The target is a lipocalin from Rhipicephalinae ticks.

Target sequence: MQTFPSMKFSLIVVYAVLFAWTTNALRGPSKLQRETPDTFKVFDGFEHAIAITDIDNDSILDCLSAYRTAYDPEAHTATYVWSLASPDGNKSRQHASLHFKAGDTPDTVKFTVGSDDTVEVARFRFTDYKTCAVVELPHFGDQCTLWVNDGVQDHIPEKCLDQFADICGNGVSHYDAEMCMDVE

Starting binder sequence: NYPEFSLNSGGYHMSLLEFFRLVKEFKELIKRGVPASELRERLDRMQVPEAAKAVVRRIIAKSEQ

Folding the sequences together gives this model.
Amino acid sequence: MQTFPSMKFSLIVVYAVLFAWTTNALRGPSKLQRETPDTFKVFDGFEHAIAITDIDNDSILDCLSAYRTAYDPEAHTATYVWSLASPDGNKSRQHASLHFKAGDTPDTVKFTVGSDDTVEVARFRFTDYKTCAVVELPHFGDQCTLWVNDGVQDHIPEKCLDQFADICGNGVSHYDAEMCMDVE
Amino acid sequence: NYPEFSLNSGGYHMSLLEFFRLVKEFKELIKRGVPASELRERLDRMQVPEAAKAVVRRIIAKSEQ
Repeated sequence: MQTFPSMKFSLIVVYAVLFAWTTNALRGPSKLQRETPDTFKVFDGFEHAIAITDIDNDSILDCLSAYRTAYDPEAHTATYVWSLASPDGNKSRQHASLHFKAGDTPDTVKFTVGSDDTVEVARFRFTDYKTCAVVELPHFGDQCTLWVNDGVQDHIPEKCLDQFADICGNGVSHYDAEMCMDVE
Repeated sequence: NYPEFSLNSGGYHMSLLEFFRLVKEFKELIKRGVPASELRERLDRMQVPEAAKAVVRRIIAKSEQ
């Protein structure tokens, strides 16, 4: 009546715990770990980026992409031109020039828009420096956005989607390139 | 190059910066619990383009779901 029934019971408990963990992973991500991004290392790798929005968020920018038109990594300056569908339903794209310089920390940048001298701040929350970045714009429409490198929108790495959901609190993002084809 | 982003209607103009600030202002009011009817009344009185109002109305409506 000693230890052997207890040992067999203990193995069953361990198996059940492992099963519960795999079941939870299939139902949703847990709080994720990430290193602090270096924004200008992101800019090194992202010449043409596409913003991914989900169907449930309050995105005010449809079919948004960004193209790097000037870059000085030693001076820590960059210019991106945003191209987006007009909010008024006009099929013509609207454009905005964003002029970036280093922020107060490596994961922040300061920027201005067009000729307006007002300084805004963006914070990079996650990146793999190759396929995607999650960027917060707390004073710029309170936006939290998944950006992917051009071509990645067709097959977004699961890591990117998981990090986006963890940081921004939103569900899975779906990009529909066909929907944006009518914006010219 | 390209003309900068601009919303224009009814003699009103709005830059991208102004548009994003309008959105942030209303999101903050929603978080503070301002009733949707007061938000719509405030928005209706604002001298901003109708396209901007349409976006903010969508945000107010979604907050009620």

All structures and binding effects described here were predicted by computation, not measured in a laboratory.

The first trial made the replacement I59->W in the binder's third helix, where the isoleucine only grazed target I60. Predicted binding was about the same, and the starting sequence remained the working design. Tryptophan rested more fully against I60, but the added hydrophobic contact brought no evident benefit.

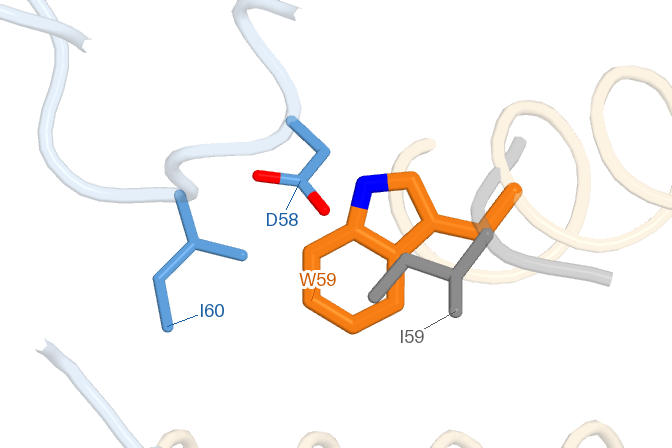
I59->W beside target D58 and I60, with the old side chain in gray, the new one in orange and target residues in blue. Throughout, dashed lines are the polar contacts of just the one model drawn; the text counts only contacts that most of the models share.

Y2->Q altered a loop residue near the binder's N-terminus that lay against target H95. The variant performed on a par with the working design in silico and was not kept. Glutamine also reached H95, so this contact did not appear to need an aromatic ring.

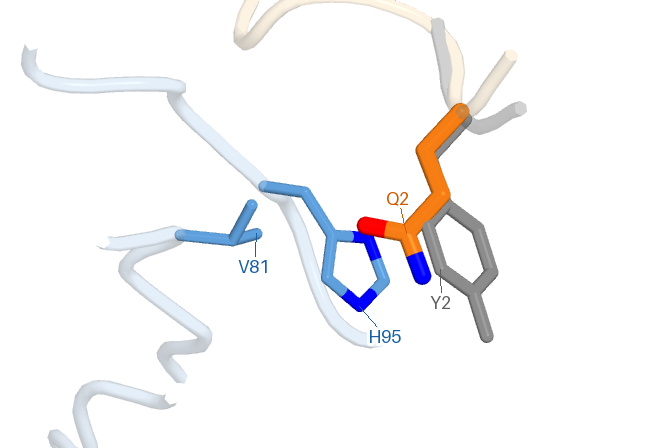
Y2->Q with target V81 and H95.

In the third helix, K62->A removed a lysine that touched target D56 and hydrogen-bonded to its backbone. There was no clear predicted change, and K62 stayed. Alanine made no lasting target contact, which suggested that the bond was dispensable.

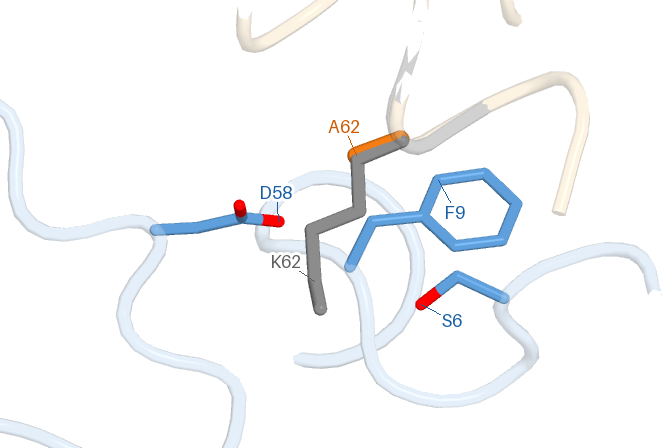
K62->A with target S6, F9 and D58, the old binder laid onto the new pose.

The next trial paired Y2->N with L7->Y. The tyrosine had contacted target H95, and the leucine, in the binder's first strand, target P87. The pair underperformed in silico and was dropped. The binder could not be placed reliably on the target, so contacts offered no explanation, and neither replacement could be blamed alone.

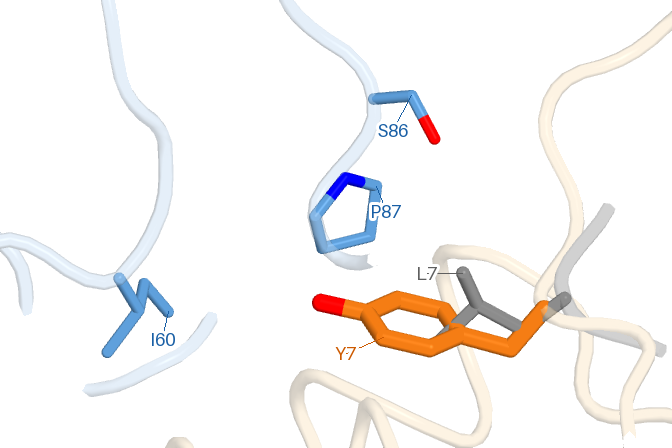
L7->Y with target I60, S86 and P87.

F5->S replaced a loop phenylalanine that nestled against target L84, P87 and Q94 while its backbone hydrogen-bonded to that of H95. A large predicted loss followed, and F5 was retained. The variant's position on the target was uncertain. A small polar serine probably could not cover the surface that the ring had buried.

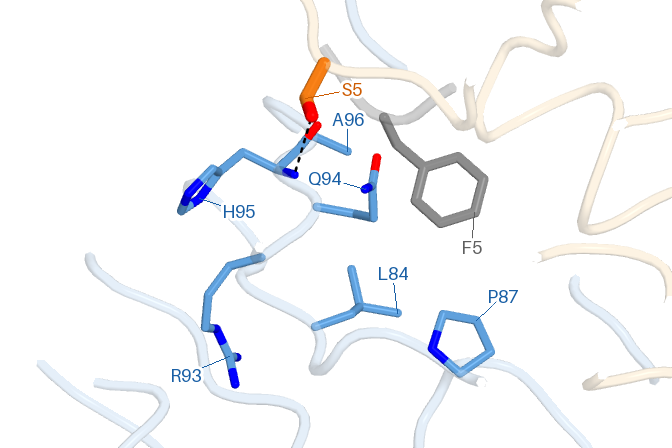
F5->S with target L84, P87, R93, Q94, H95 and A96.

L17->R and A51->N were tried together. The leucine, in the first helix, touched target V113, D116, E120 and F140, and the alanine, in the third, touched target D88. This variant outperformed the working design in silico and took its place. R17 formed salt bridges with D116 and E120 while lying along T118 and F140, and N51 hydrogen-bonded to D88. Both plausibly suited their acidic neighbors better than nonpolar side chains had, although the trial could not divide the credit.

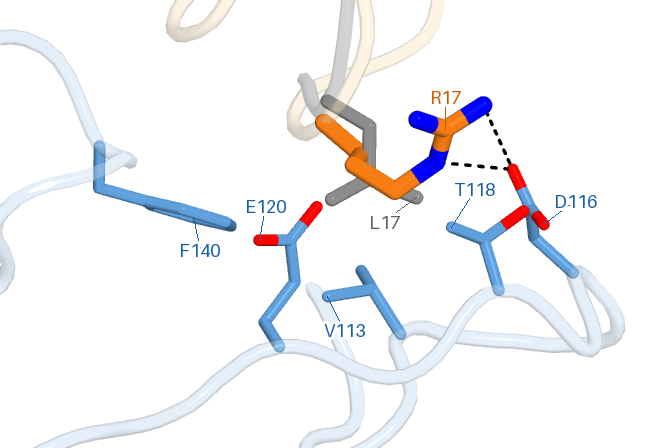
L17->R with target V113, D116, T118, E120 and F140.

Just before the first helix, S15->N changed a loop serine with no persistent target contact. The result was a predicted gain, and N15 joined the working design. The asparagine hydrogen-bonded to target D116, probably because its longer side chain could bring a donor within reach of the aspartate.

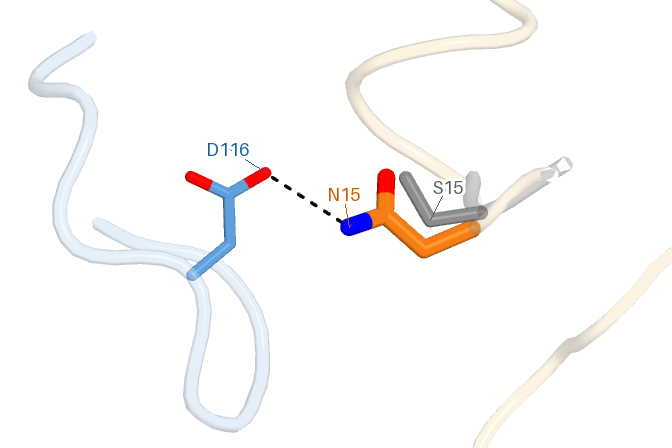
S15->N with target D116.

L7->A shortened the strand leucine, which in the working design now leaned on target D88. It underperformed by a wide margin in silico, so L7 stayed. Alanine lost touch with the target. Binder E4 and L16 also lost contact with target A96, and binder R17 with target V113. The spread of these losses suggested that leucine helped position the surrounding interface.

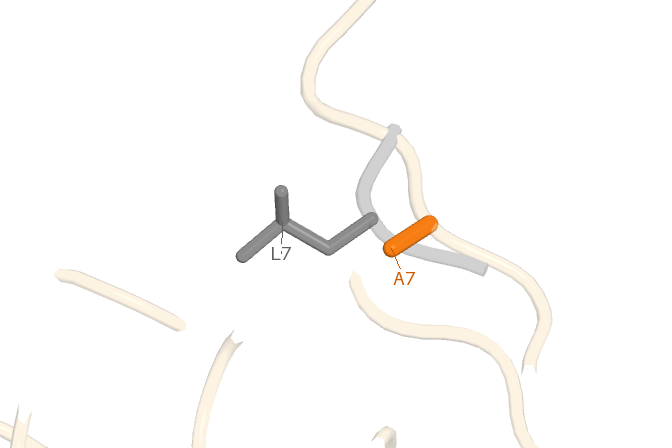
L7->A, the old binder laid onto the new pose, with no target residue close enough to be drawn.

R21->E reversed the charge of a first-helix arginine that formed a salt bridge with target E120, touched H139 and hydrogen-bonded to its backbone. Predicted binding held roughly level, and the replacement was not adopted. The glutamate sat near the like-charged E120, and binder F20 and K27 lost their hydrogen bonds to target G141. New contacts, from binder E4 to target G114 and from F20 to target W82, may have compensated, but the contacts did not fully explain this tolerance.

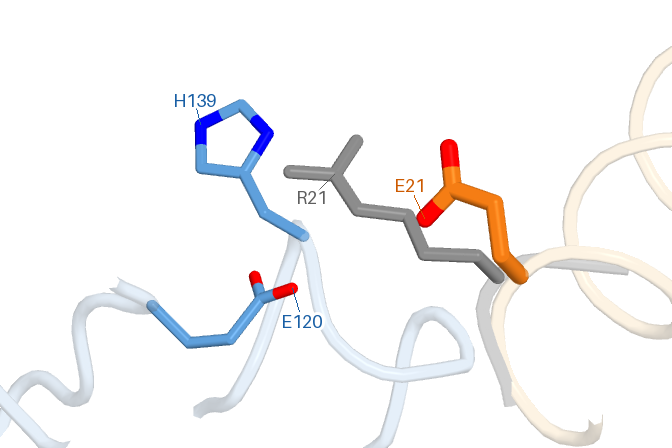
R21->E with target E120 and H139.

R17->M replaced the arginine that bridged to target D116 and E120 and also touched V113, T118 and F140. It gave a predicted loss, leaving R17 in place. Methionine kept all those neighbors but could form no salt bridges. Positive charge therefore seemed to matter here beyond filling the space, consistent with R17 having contributed to the earlier paired gain.

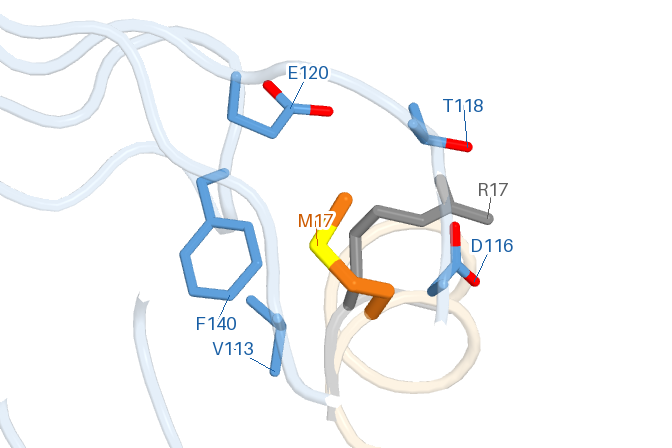
R17->M with target V113, D116, T118, E120 and F140.

Further along the first helix, F20->M exchanged a ring that lay against target I60, L61, F140, G141 and Q143, at a position whose backbone hydrogen-bonded to that of G141. The variant outperformed in silico and became the working design. Methionine preserved these contacts. Elsewhere, binder E4 gained a hydrogen bond to the backbone of target G114, while binder F5 and L7 regained contact with target L84 and P87, respectively. The flexible side chain may have let the binder settle more snugly, though its own contacts did not explain the gain.

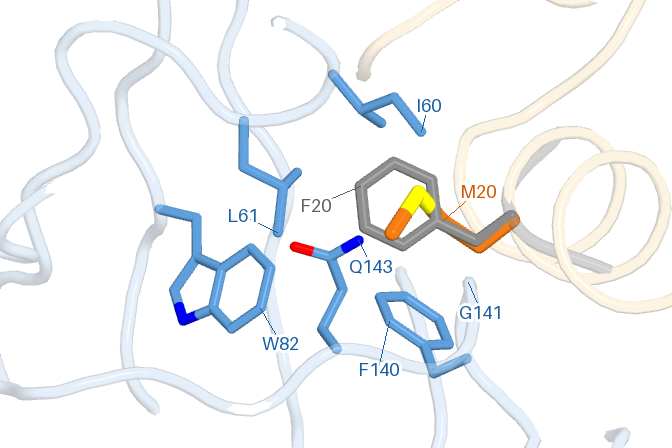
F20->M with target I60, L61, W82, F140, G141 and Q143.

K62->Q returned to the third-helix lysine, now hydrogen-bonded to the backbones of target D56 and N57. The prediction was essentially unchanged, and the lysine was kept. Glutamine gave up those bonds and merely brushed target D58. As with alanine, little seemed to depend on this side chain.

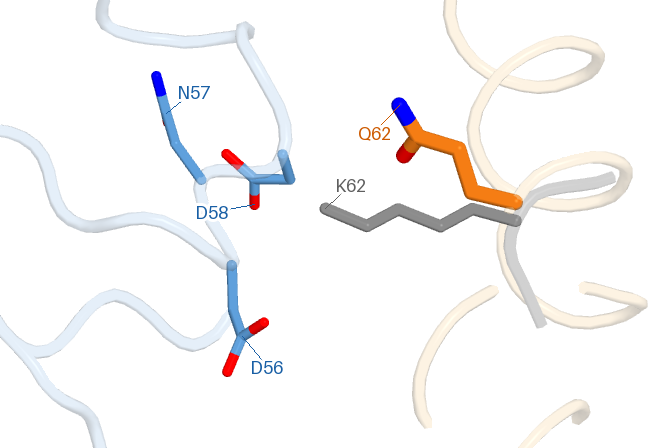
K62->Q with target D56, N57 and D58.

F5->M put methionine in place of the loop ring that met target L84, P87 and Q94 and bonded through its backbone to H95. This underperformed in silico and was set aside. Methionine held the same contacts, but the binder's E4, S6 and L7 lost their links to target G114, Q94 and P87, respectively, although E4 gained a side-chain bond to target S97. Taken with the serine result, this suggested that the site needed the breadth and rigidity of a ring as well as hydrophobicity.

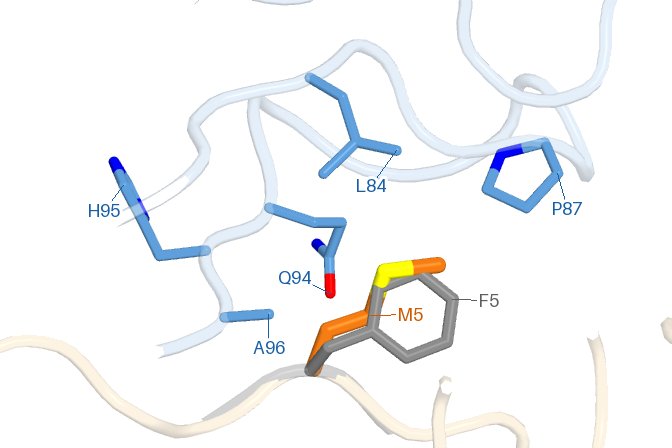
F5->M with target L84, P87, Q94, H95 and A96.

Another trial combined M20->F and K27->R in the first helix. The methionine sat among target I60, L61, F140, G141 and Q143, while the lysine formed a salt bridge with target D58 and a hydrogen bond to the G141 backbone. The combination brought a predicted loss and was not carried forward. R27 reproduced the lysine's interactions. F20 missed Q143, and the E4, F5 and L7 contacts that had arrived with methionine disappeared. This fitted the earlier preference for M20, but an effect of R27 could not be excluded.

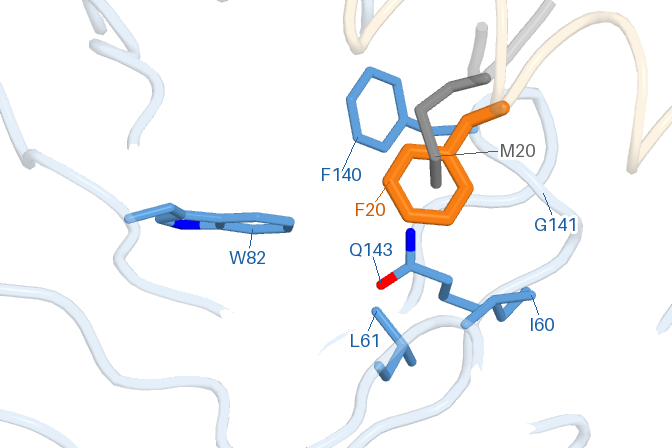
M20->F with target I60, L61, W82, F140, G141 and Q143.

L16->K introduced a charge where a first-helix leucine rested against target W82, A96 and F140. The predicted loss was large, and L16 remained. No dependable bound arrangement emerged. The likely cause was the cost of burying a charged amine among nonpolar side chains.

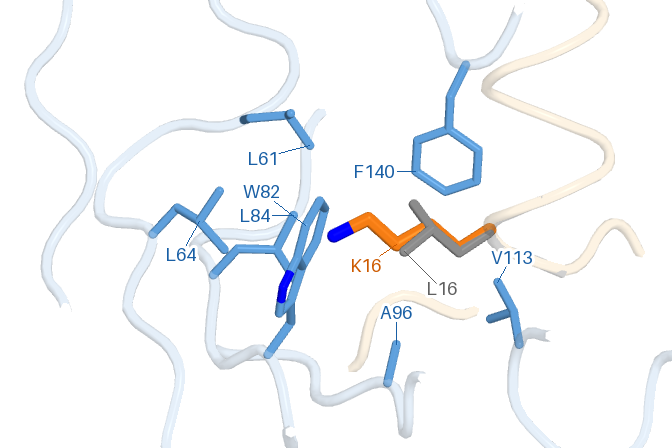
L16->K with target L61, L64, W82, L84, A96, V113 and F140, the variant laid onto the earlier design's pose.

The best design overall carried S15->N, L17->R, F20->M and A51->N. It far outperformed the starting binder in silico, and its interface was predicted with confidence.

Final binder sequence: NYPEFSLNSGGYHMNLREFMRLVKEFKELIKRGVPASELRERLDRMQVPENAKAVVRRIIAKSEQ

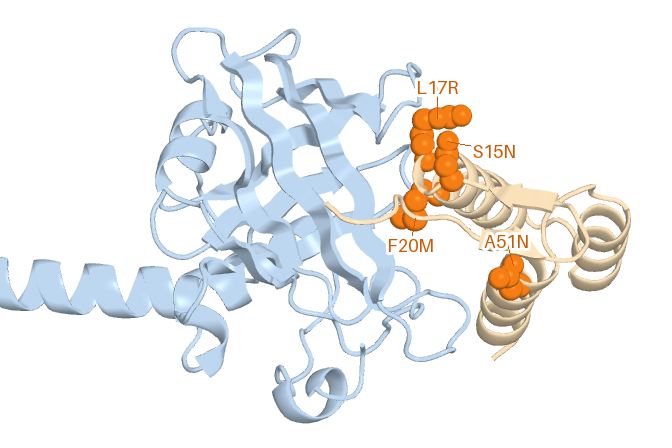
The final complex, with the target in pale blue, the binder in pale orange and side chains that differ from the start as orange spheres.

For this target, the predictions favored hydrophobic anchors with polar partners beside them. On the binder, they preferred phenylalanine at position 5 against target L84, P87 and Q94, leucine at 7 near P87 and D88, leucine at 16 against W82, A96 and F140, and flexible methionine at 20 among I60, L61 and F140. The target's acidic D116 and E120 were best served by a long, positive arginine at binder position 17, with asparagine at 15 donating a hydrogen bond to D116. Asparagine at 51 complemented target D88 but was never tested alone. Binder positions 2, 21, 59 and 62 tolerated the single replacements tried, without predicted benefit. The predictions argued against shrinking binder positions 5 or 7, losing the ring at 5, placing a charge at 16 or removing the charge at 17.